Client: What is the target, and where does the binder sit?

Consultant: It is a tail assembly chaperone, or possibly one domain of it. The site is a mostly helical surface that mixes hydrophobic and polar side chains.

Client: Here is the target sequence: MASFSLDNIRTAAEAKYGSTDIELGDDTIRLLNPLRLPKAKRTALSQLQDRMGGEDADQEELLSEAIRLVAEHPKAADKLLKEVGGDLAVLAEIFDRYGKGAQVGEASASAT

And here is the starting nanobody: QVQLVESGGGLAKPGGSLRLSCVATGTIYSILAMGWYRQAPGKDRELVAEIFLFGSINYADSVKGRFTISRDDAKNAVYLQMSDLKSEDTAVYYCNILALYIEGGRLKSKSYWGQGTRVTVSS

Predicted structure:
């Protein structure tokens, strides 16, 4: 067995918990994996997820709030939301891609 | 339109283990949460475990420390590893997925349910 340096561990974490990147012209909008967020934002995401389960929840607004929490910085979120422009299909597709890329807590199905 | 197929149920002895699997097929429209519920004879369906898009995990108190939920988003699959099984765990276990859908021009969420897989823990 080999020991691992902290830098090697950081590199593995960055590869495993990568961002979802969206190209907008010359800009790249990065939506960060939840494990790469500060604790305050992880807590806010948890509270937002609770609201997503509500029977009459406005998912368009909740997903817009989620973009503001997971975007690398506030200007990135604002730019992305402006380009989405209330297009529900685009918004849903962003989170389909984000969920598949964010693989939090994932284990390989083949391991059984 | 989403279809869920559970597998892995069966007969176990007290103290034993089972692993449940659920695979979602069909057109999947942004999954917000995946989980397992169970219903014992004469009782209401109850949450066992769920895992959310953003990583929160919620377990029923009765299974905490004995059951582990995991998911594989690339395969749209969720798993439940059950250990230290007790007679109280006897139930039909249902896979559940909360996913986005559009109704009346609004973006909403909807739960999809599997057919269930029976778990029996012999006394």
């Amino acid at each position: 067995m080999a020991s691992f340096s902290l830098d090697n561990i950081r590199t593995a974490a960055e590869a495993k918990y990568g961002s979802t990147d969206i190209e907008l012209g010359d800009d790249t909008i990065r939506l960060l994996n939840p494990l790469r967020l500060p604790k305050a934002k992880r807590t806010a995401l948890s509270q937002l997820q609770d609201r997503m389960g509500g029977e009459d929840a406005d998912q368009e607004e909740l997903l817009s709030e989620a973009i503001r929490l997971v975007a690398e910085h506030p200007k990135a979120a604002d730019k992305l939301l402006k380009e989405v422009g209330g297009d529900l299909a685009v918004l849903a597709e962003i989170f389909d891609r984000y969920g598949k890329g964010a693989q939090v807590g994932e284990a390989s199905a083949s391991a059984t | 339109q989403v279809q869920l197929v559970e597998s892995g149920g069966g007969l176990a002895k007290p103290g034993g283990s089972l692993r449940l699997s659920c695979v979602a097929t069909g057109t999947i429209y942004s999954i917000l949460a995946m989980g397992w519920y169970r219903q014992a004879p004469g009782k209401d369906r109850e949450l066992v475990a769920e895992i959310f898009l953003f990583g929160s995990i919620n377990y029923a108190d009765s299974v905490k420390g004995r059951f582990t939920i995991s998911r594989d988003d690339a395969k749209n699959a969720v798993y439940l590893q059950m250990s230290d099984l007790k007679s109280e765990d006897t139930a039909v276990y249902y896979c559940n997925i909360l996913a986005l859908y559009i109704e009346g021009g609004r973006l909403k969420s909807k739960s999809y349910w599997g057919q269930g897989t029976r778990v029996t823990v012999s006394s």

Consultant: I number each chain sequentially, without an antibody numbering scheme. All the structures and binding outcomes I describe come from a prediction model, not from measurement.

Client: What does L107N do, in the nanobody's CDR3?

Consultant: It is predicted to weaken binding greatly. The leucine lies against target Q59 and L88, and its backbone hydrogen-bonds to that of Q59. With asparagine there is no reliable pose to inspect, but a polar amide probably makes a poor partner for L88. The starting design remains the incumbent, meaning the best so far.

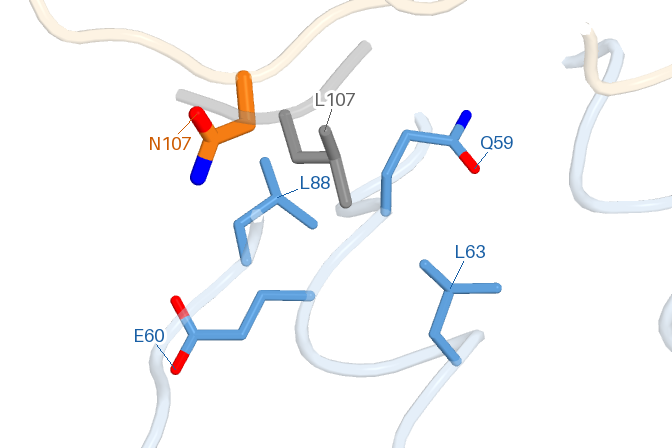
L107N is shown near target Q59, E60, L63 and L88, with the old side chain gray, the new one orange and target residues blue. Each close-up shows one of several predicted models, with close polar atoms joined by dashes; only those that persist from model to model count as bonds in the text.

Client: And L107F?

Consultant: This variant is predicted to bind more weakly. The ring reaches further, adding target E60, L63, L91 and A92, but the backbone bond to Q59 disappears. In CDR1, binder Y29 and S30 also lose their packing against target A92 and D96. The extra bulk seems to unsettle the fit, so leucine stays.

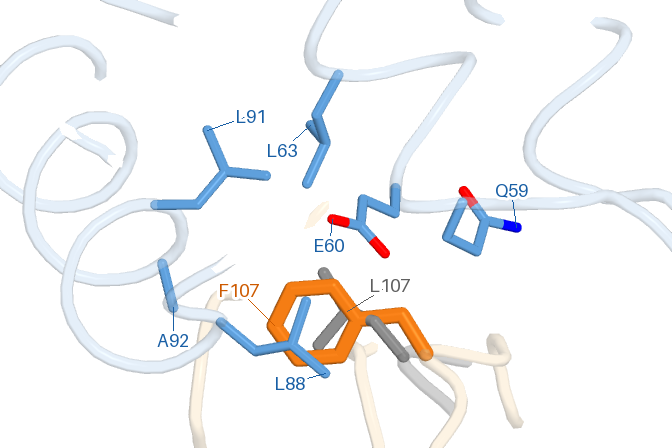
L107F is shown with target Q59, E60, L63, L88, L91 and A92.

Client: What about F52W, in CDR2?

Consultant: That is predicted to strengthen binding, and the variant becomes the incumbent. Both rings rest on target Q49, so the contacts alone don't explain the gain. Tryptophan's broader face may cover that surface better.

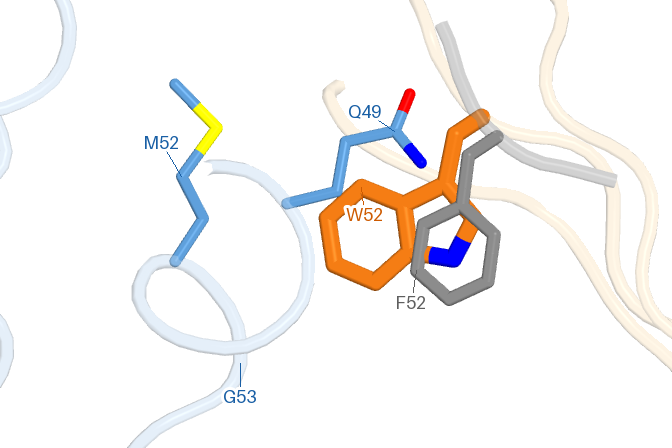
F52W is shown beside target Q49, M52 and G53.

Client: How does R106S in CDR3 fare?

Consultant: Predicted binding is essentially unchanged. Arginine and serine both only graze target L88, and a new hydrogen bond from binder S30 to the backbone of target F95 brings no evident benefit. The incumbent keeps R106.

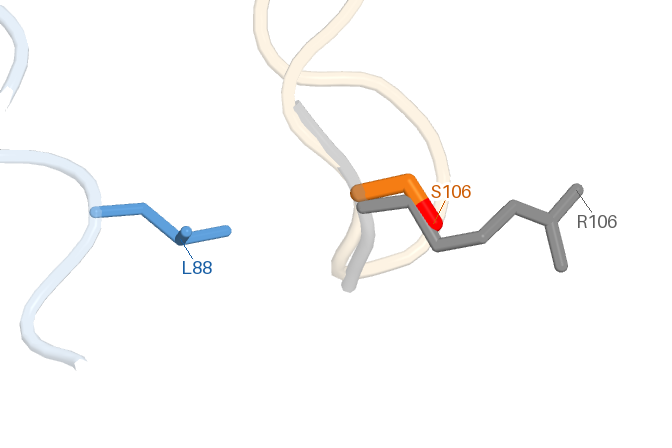
R106S is shown near target L88.

Client: Suppose we make W52K.

Consultant: It is expected to hurt. Lysine still touches target Q49 and adds a salt bridge to D50, while the backbone of binder L32 gains a bond to Q49. However, binder S56 loses its hydrogen bond to Q49, L100 leaves target A92, and L107 loses its backbone bond to Q59. The charge pair apparently cannot replace the ring, so W52 stays.

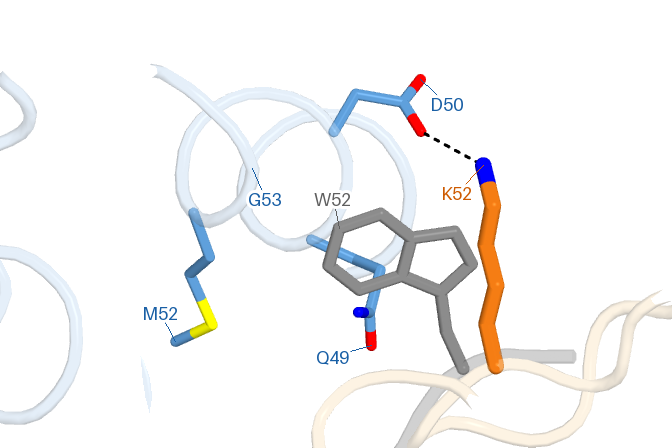
W52K is shown with target Q49, D50, M52 and G53.

Client: What happens with F54Y, also in CDR2?

Consultant: Binding is predicted to weaken sharply. The phenylalanine nestles among target L45, Q49, M52, A66, F95 and Y98, whereas tyrosine keeps only L45 and F95. Binder L100 loses target L63 as well. A largely hydrophobic pocket probably has neither room nor a partner for the hydroxyl.

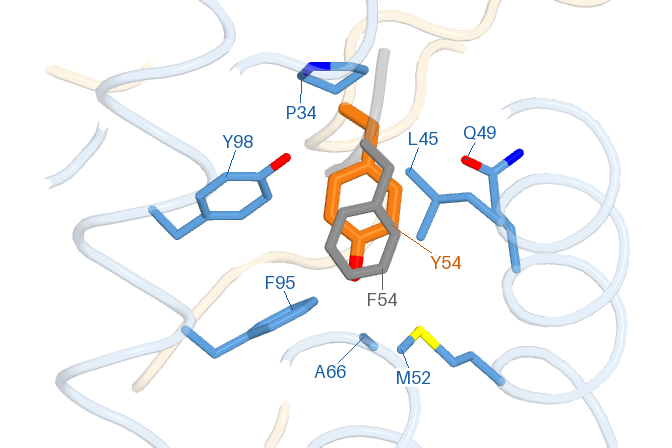
F54Y is shown among target P34, L45, Q49, M52, A66, F95 and Y98.

Client: And F54A?

Consultant: This too is predicted to bind far more weakly. Alanine merely brushes target P34, Q49 and G99, presumably leaving the pocket unfilled. As with tyrosine, binder L32 and L53 pick up target F95 and G99, and S30 bonds to target D96, without making up the loss.

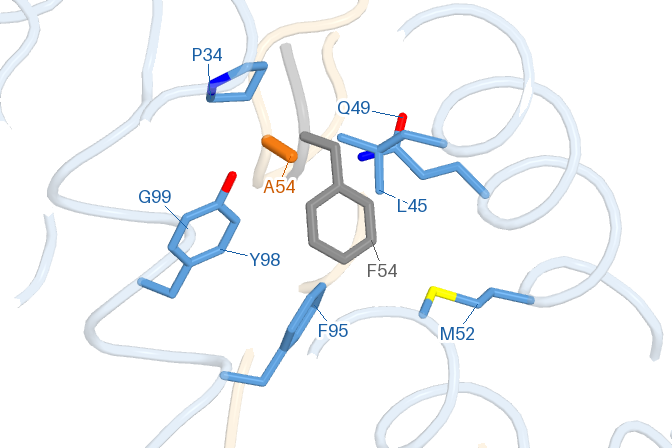
F54A is shown with target P34, L45, Q49, M52, F95, Y98 and G99.

Client: What about F54W?

Consultant: It is expected to hurt, though less than tyrosine or alanine. Tryptophan retains most of the pocket contacts and adds target P34, but loses A66. I infer that the larger ring cannot seat as deeply. The incumbent keeps F54.

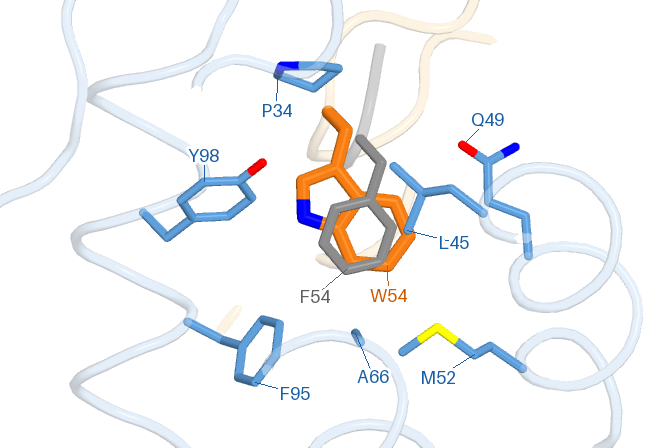
F54W is shown among target P34, L45, Q49, M52, A66, F95 and Y98.

Client: Back in CDR3, what does L107P do?

Consultant: The variant is predicted to bind much more weakly and is not kept. Proline preserves the backbone bond to target Q59 and the incumbent's contacts with E60 and L88, but no longer packs against Q59. Binder S30 loses its packing on target D96, and a new salt bridge from binder K108 to target D56 doesn't compensate. Proline's short, rigid ring may fit the loop poorly.

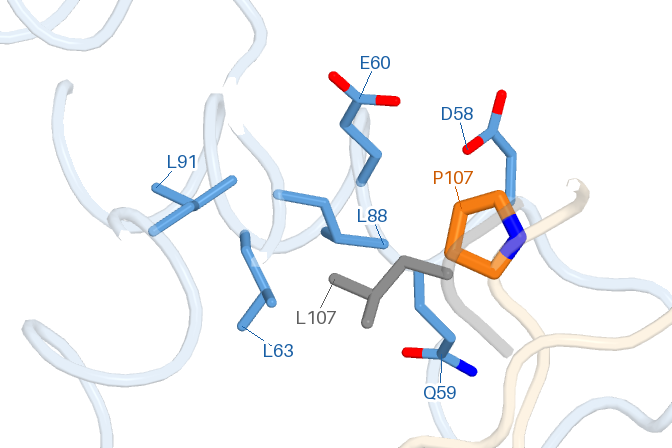
L107P is shown with target D58, Q59, E60, L63, L88 and L91.

Client: How about S56K, in CDR2?

Consultant: This one is predicted to bind more tightly, and it joins F52W in the incumbent. Serine's hydrogen bond to target Q49 gives way to packing along S46 and Q49 and a salt bridge with D50. Binder F54 also gains target P34 and V70, and framework D73 gains target G99. From here, lysine can apparently reach D50 without sacrificing an aromatic ring.

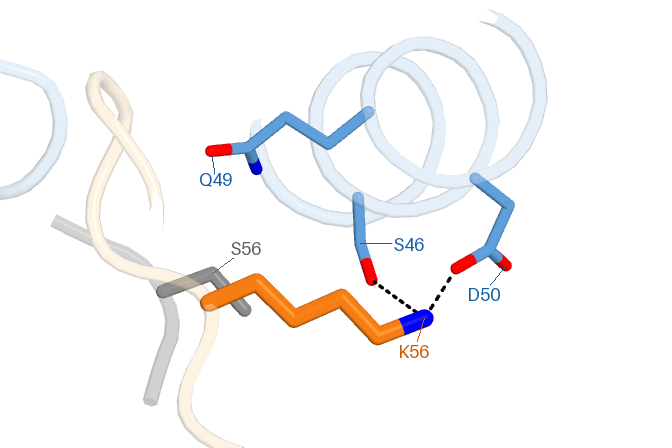
S56K is shown beside target S46, Q49 and D50.

Client: And S30A, in CDR1?

Consultant: It is expected to help, and is carried forward. In the incumbent, the serine lies against target F95 and D96 without a hydrogen bond. Alanine touches the same pair, and binder F54 loses target P34, so the contacts offer no clear reason. Removing an unpaired hydroxyl, or simply suiting the loop better, could account for it.

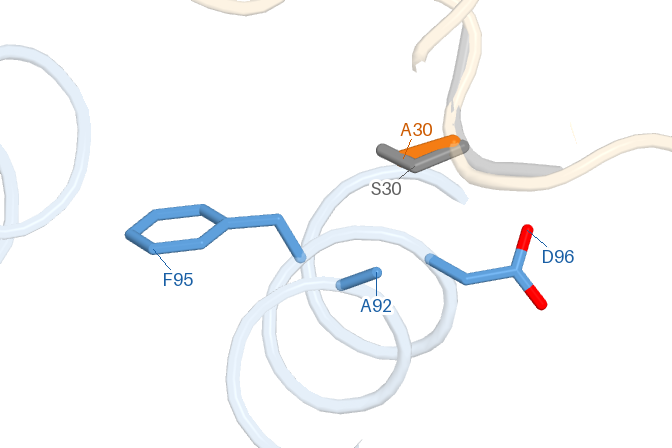
S30A is shown with target A92, F95 and D96.

Client: What does W52K do in this new background?

Consultant: Again it is predicted to weaken binding. Tryptophan now covers target Q49, M52 and G53. Lysine keeps only Q49 while pairing with D50, and binder K56 loses its own contact with Q49. The two lysines may compete for one aspartate, but since the mutation fares poorly in both backgrounds, loss of the ring is the simpler explanation. W52 stays.

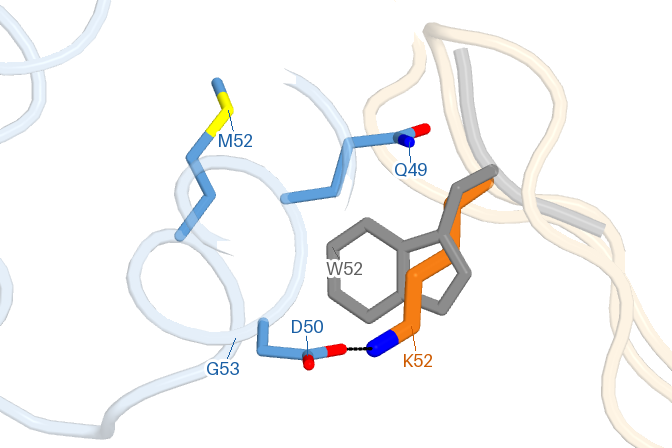
W52K is shown near target Q49, D50, M52 and G53.

Client: What about F54L?

Consultant: Predicted binding becomes far weaker, and the pose shifts. Leucine retains target L45, Q49, F95 and Y98, along with the backbone bond to Q49, but gives up M52, A66 and V70. Binder A30 also comes away from target F95. Hydrophobicity alone seems insufficient, and with the other substitutions here, this points to a pocket matched to phenylalanine's shape.

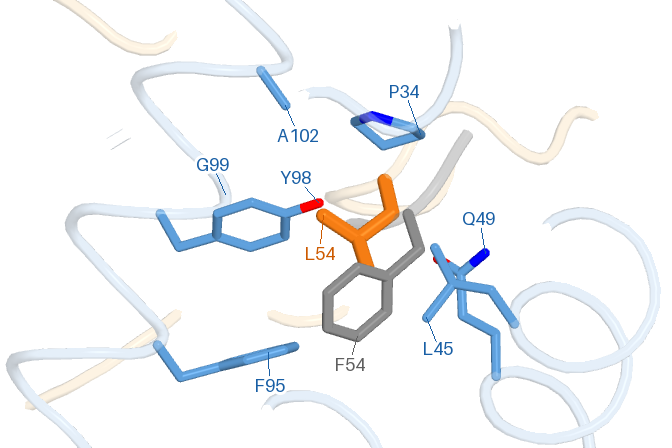
F54L is shown with target P34, L45, Q49, F95, Y98 and G99.

Client: How does L100Y in CDR3 fare?

Consultant: It is expected to hurt badly. Leucine contacts target Q59, L63 and A92, while tyrosine gains a hydrogen bond to Q59 and loses A92. Binder L107 loses its backbone bond to Q59, and F54 loses target V70. The ring probably crowds the interface, so L100 is retained.

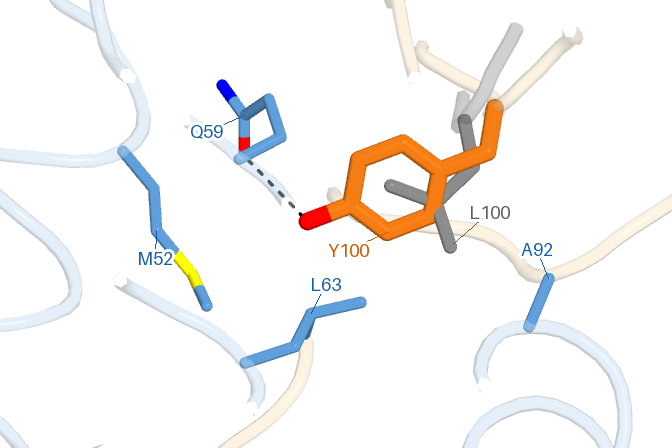
L100Y is shown with target M52, Q59, L63 and A92.

Client: And S109I, in the same loop?

Consultant: That is predicted to weaken binding greatly, so serine stays. It hydrogen-bonds to target Q59, which isoleucine's side chain cannot do. Isoleucine still touches Q59 and adds target G53, while binder W52 loses target M52 and G53, and F54 loses V70. Its branched side chain may intrude on the surface that the tryptophan covers.

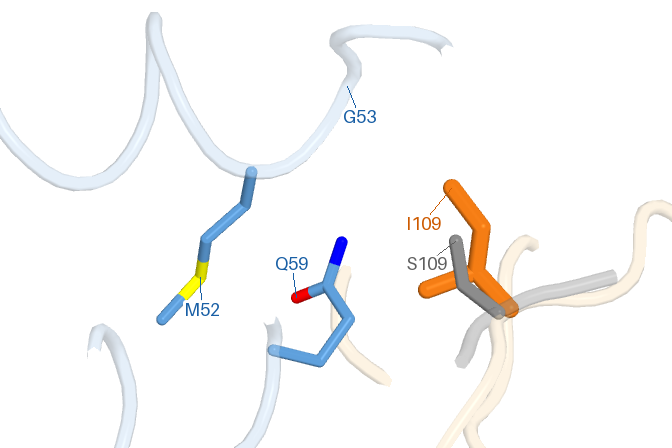
S109I is shown near target M52, G53 and Q59.

Client: What does I57V do, in CDR2?

Consultant: It makes no appreciable difference to predicted binding. Neither side chain has a lasting contact with the target, so removing one carbon likely matters little. The incumbent keeps I57.

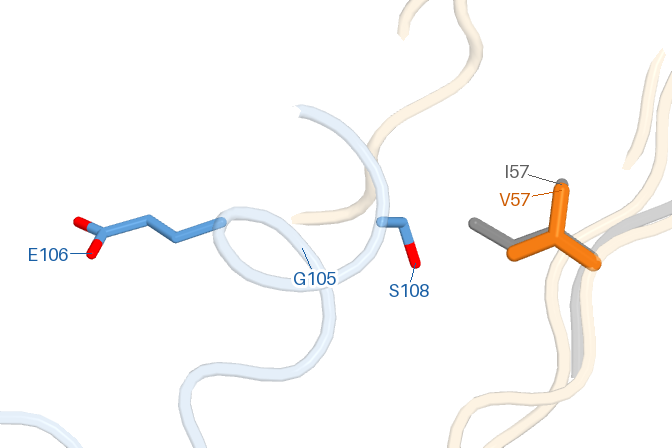
I57V is shown with target G105, E106 and S108.

Client: Which design comes out best overall?

Consultant: The one carrying S30A/F52W/S56K. It is predicted to bind far more tightly than the starting nanobody, and its interface is modelled with confidence.

Its sequence is: QVQLVESGGGLAKPGGSLRLSCVATGTIYAILAMGWYRQAPGKDRELVAEIWLFGKINYADSVKGRFTISRDDAKNAVYLQMSDLKSEDTAVYYCNILALYIEGGRLKSKSYWGQGTRVTVSS

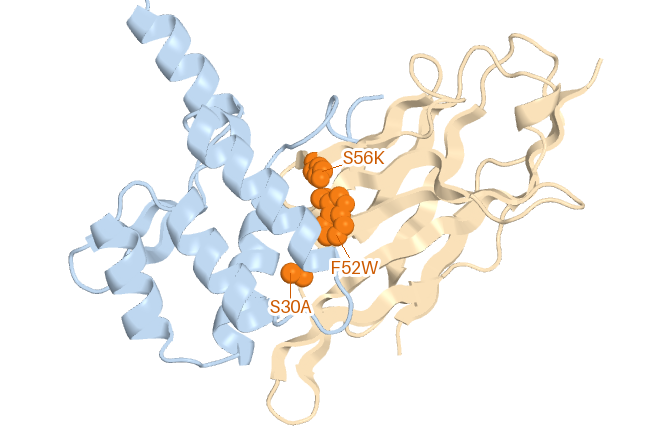
The whole final complex is shown with the target pale blue, the binder pale orange and the side chains that differ from the start as orange spheres.

Client: So what does this target want from a binder?

Consultant: In CDR2, the predictions favor phenylalanine at 54, filling the pocket lined by target L45, M52, A66, V70, F95 and Y98. Beside it they favor tryptophan at 52, spread over target Q49, M52 and G53, and lysine at 56, reaching target D50. In CDR1, they prefer alanine to serine at 30, against target F95 and D96.

In CDR3, they favor leucines at 100 and 107, facing target L63 and L88 respectively, and a small polar serine at 109. All three meet target Q59, with hydrogen bonds from the backbone of 107 and from S109. Binder positions 57 and 106 tolerate the one change tried at each.

The predictions argue against resizing the side chain at 54, trading the ring at 52 for lysine, adding bulk at 100, 107 or 109, and putting asparagine or proline at 107. A new salt bridge or hydrogen bond is not expected to help here when it costs the packing around it.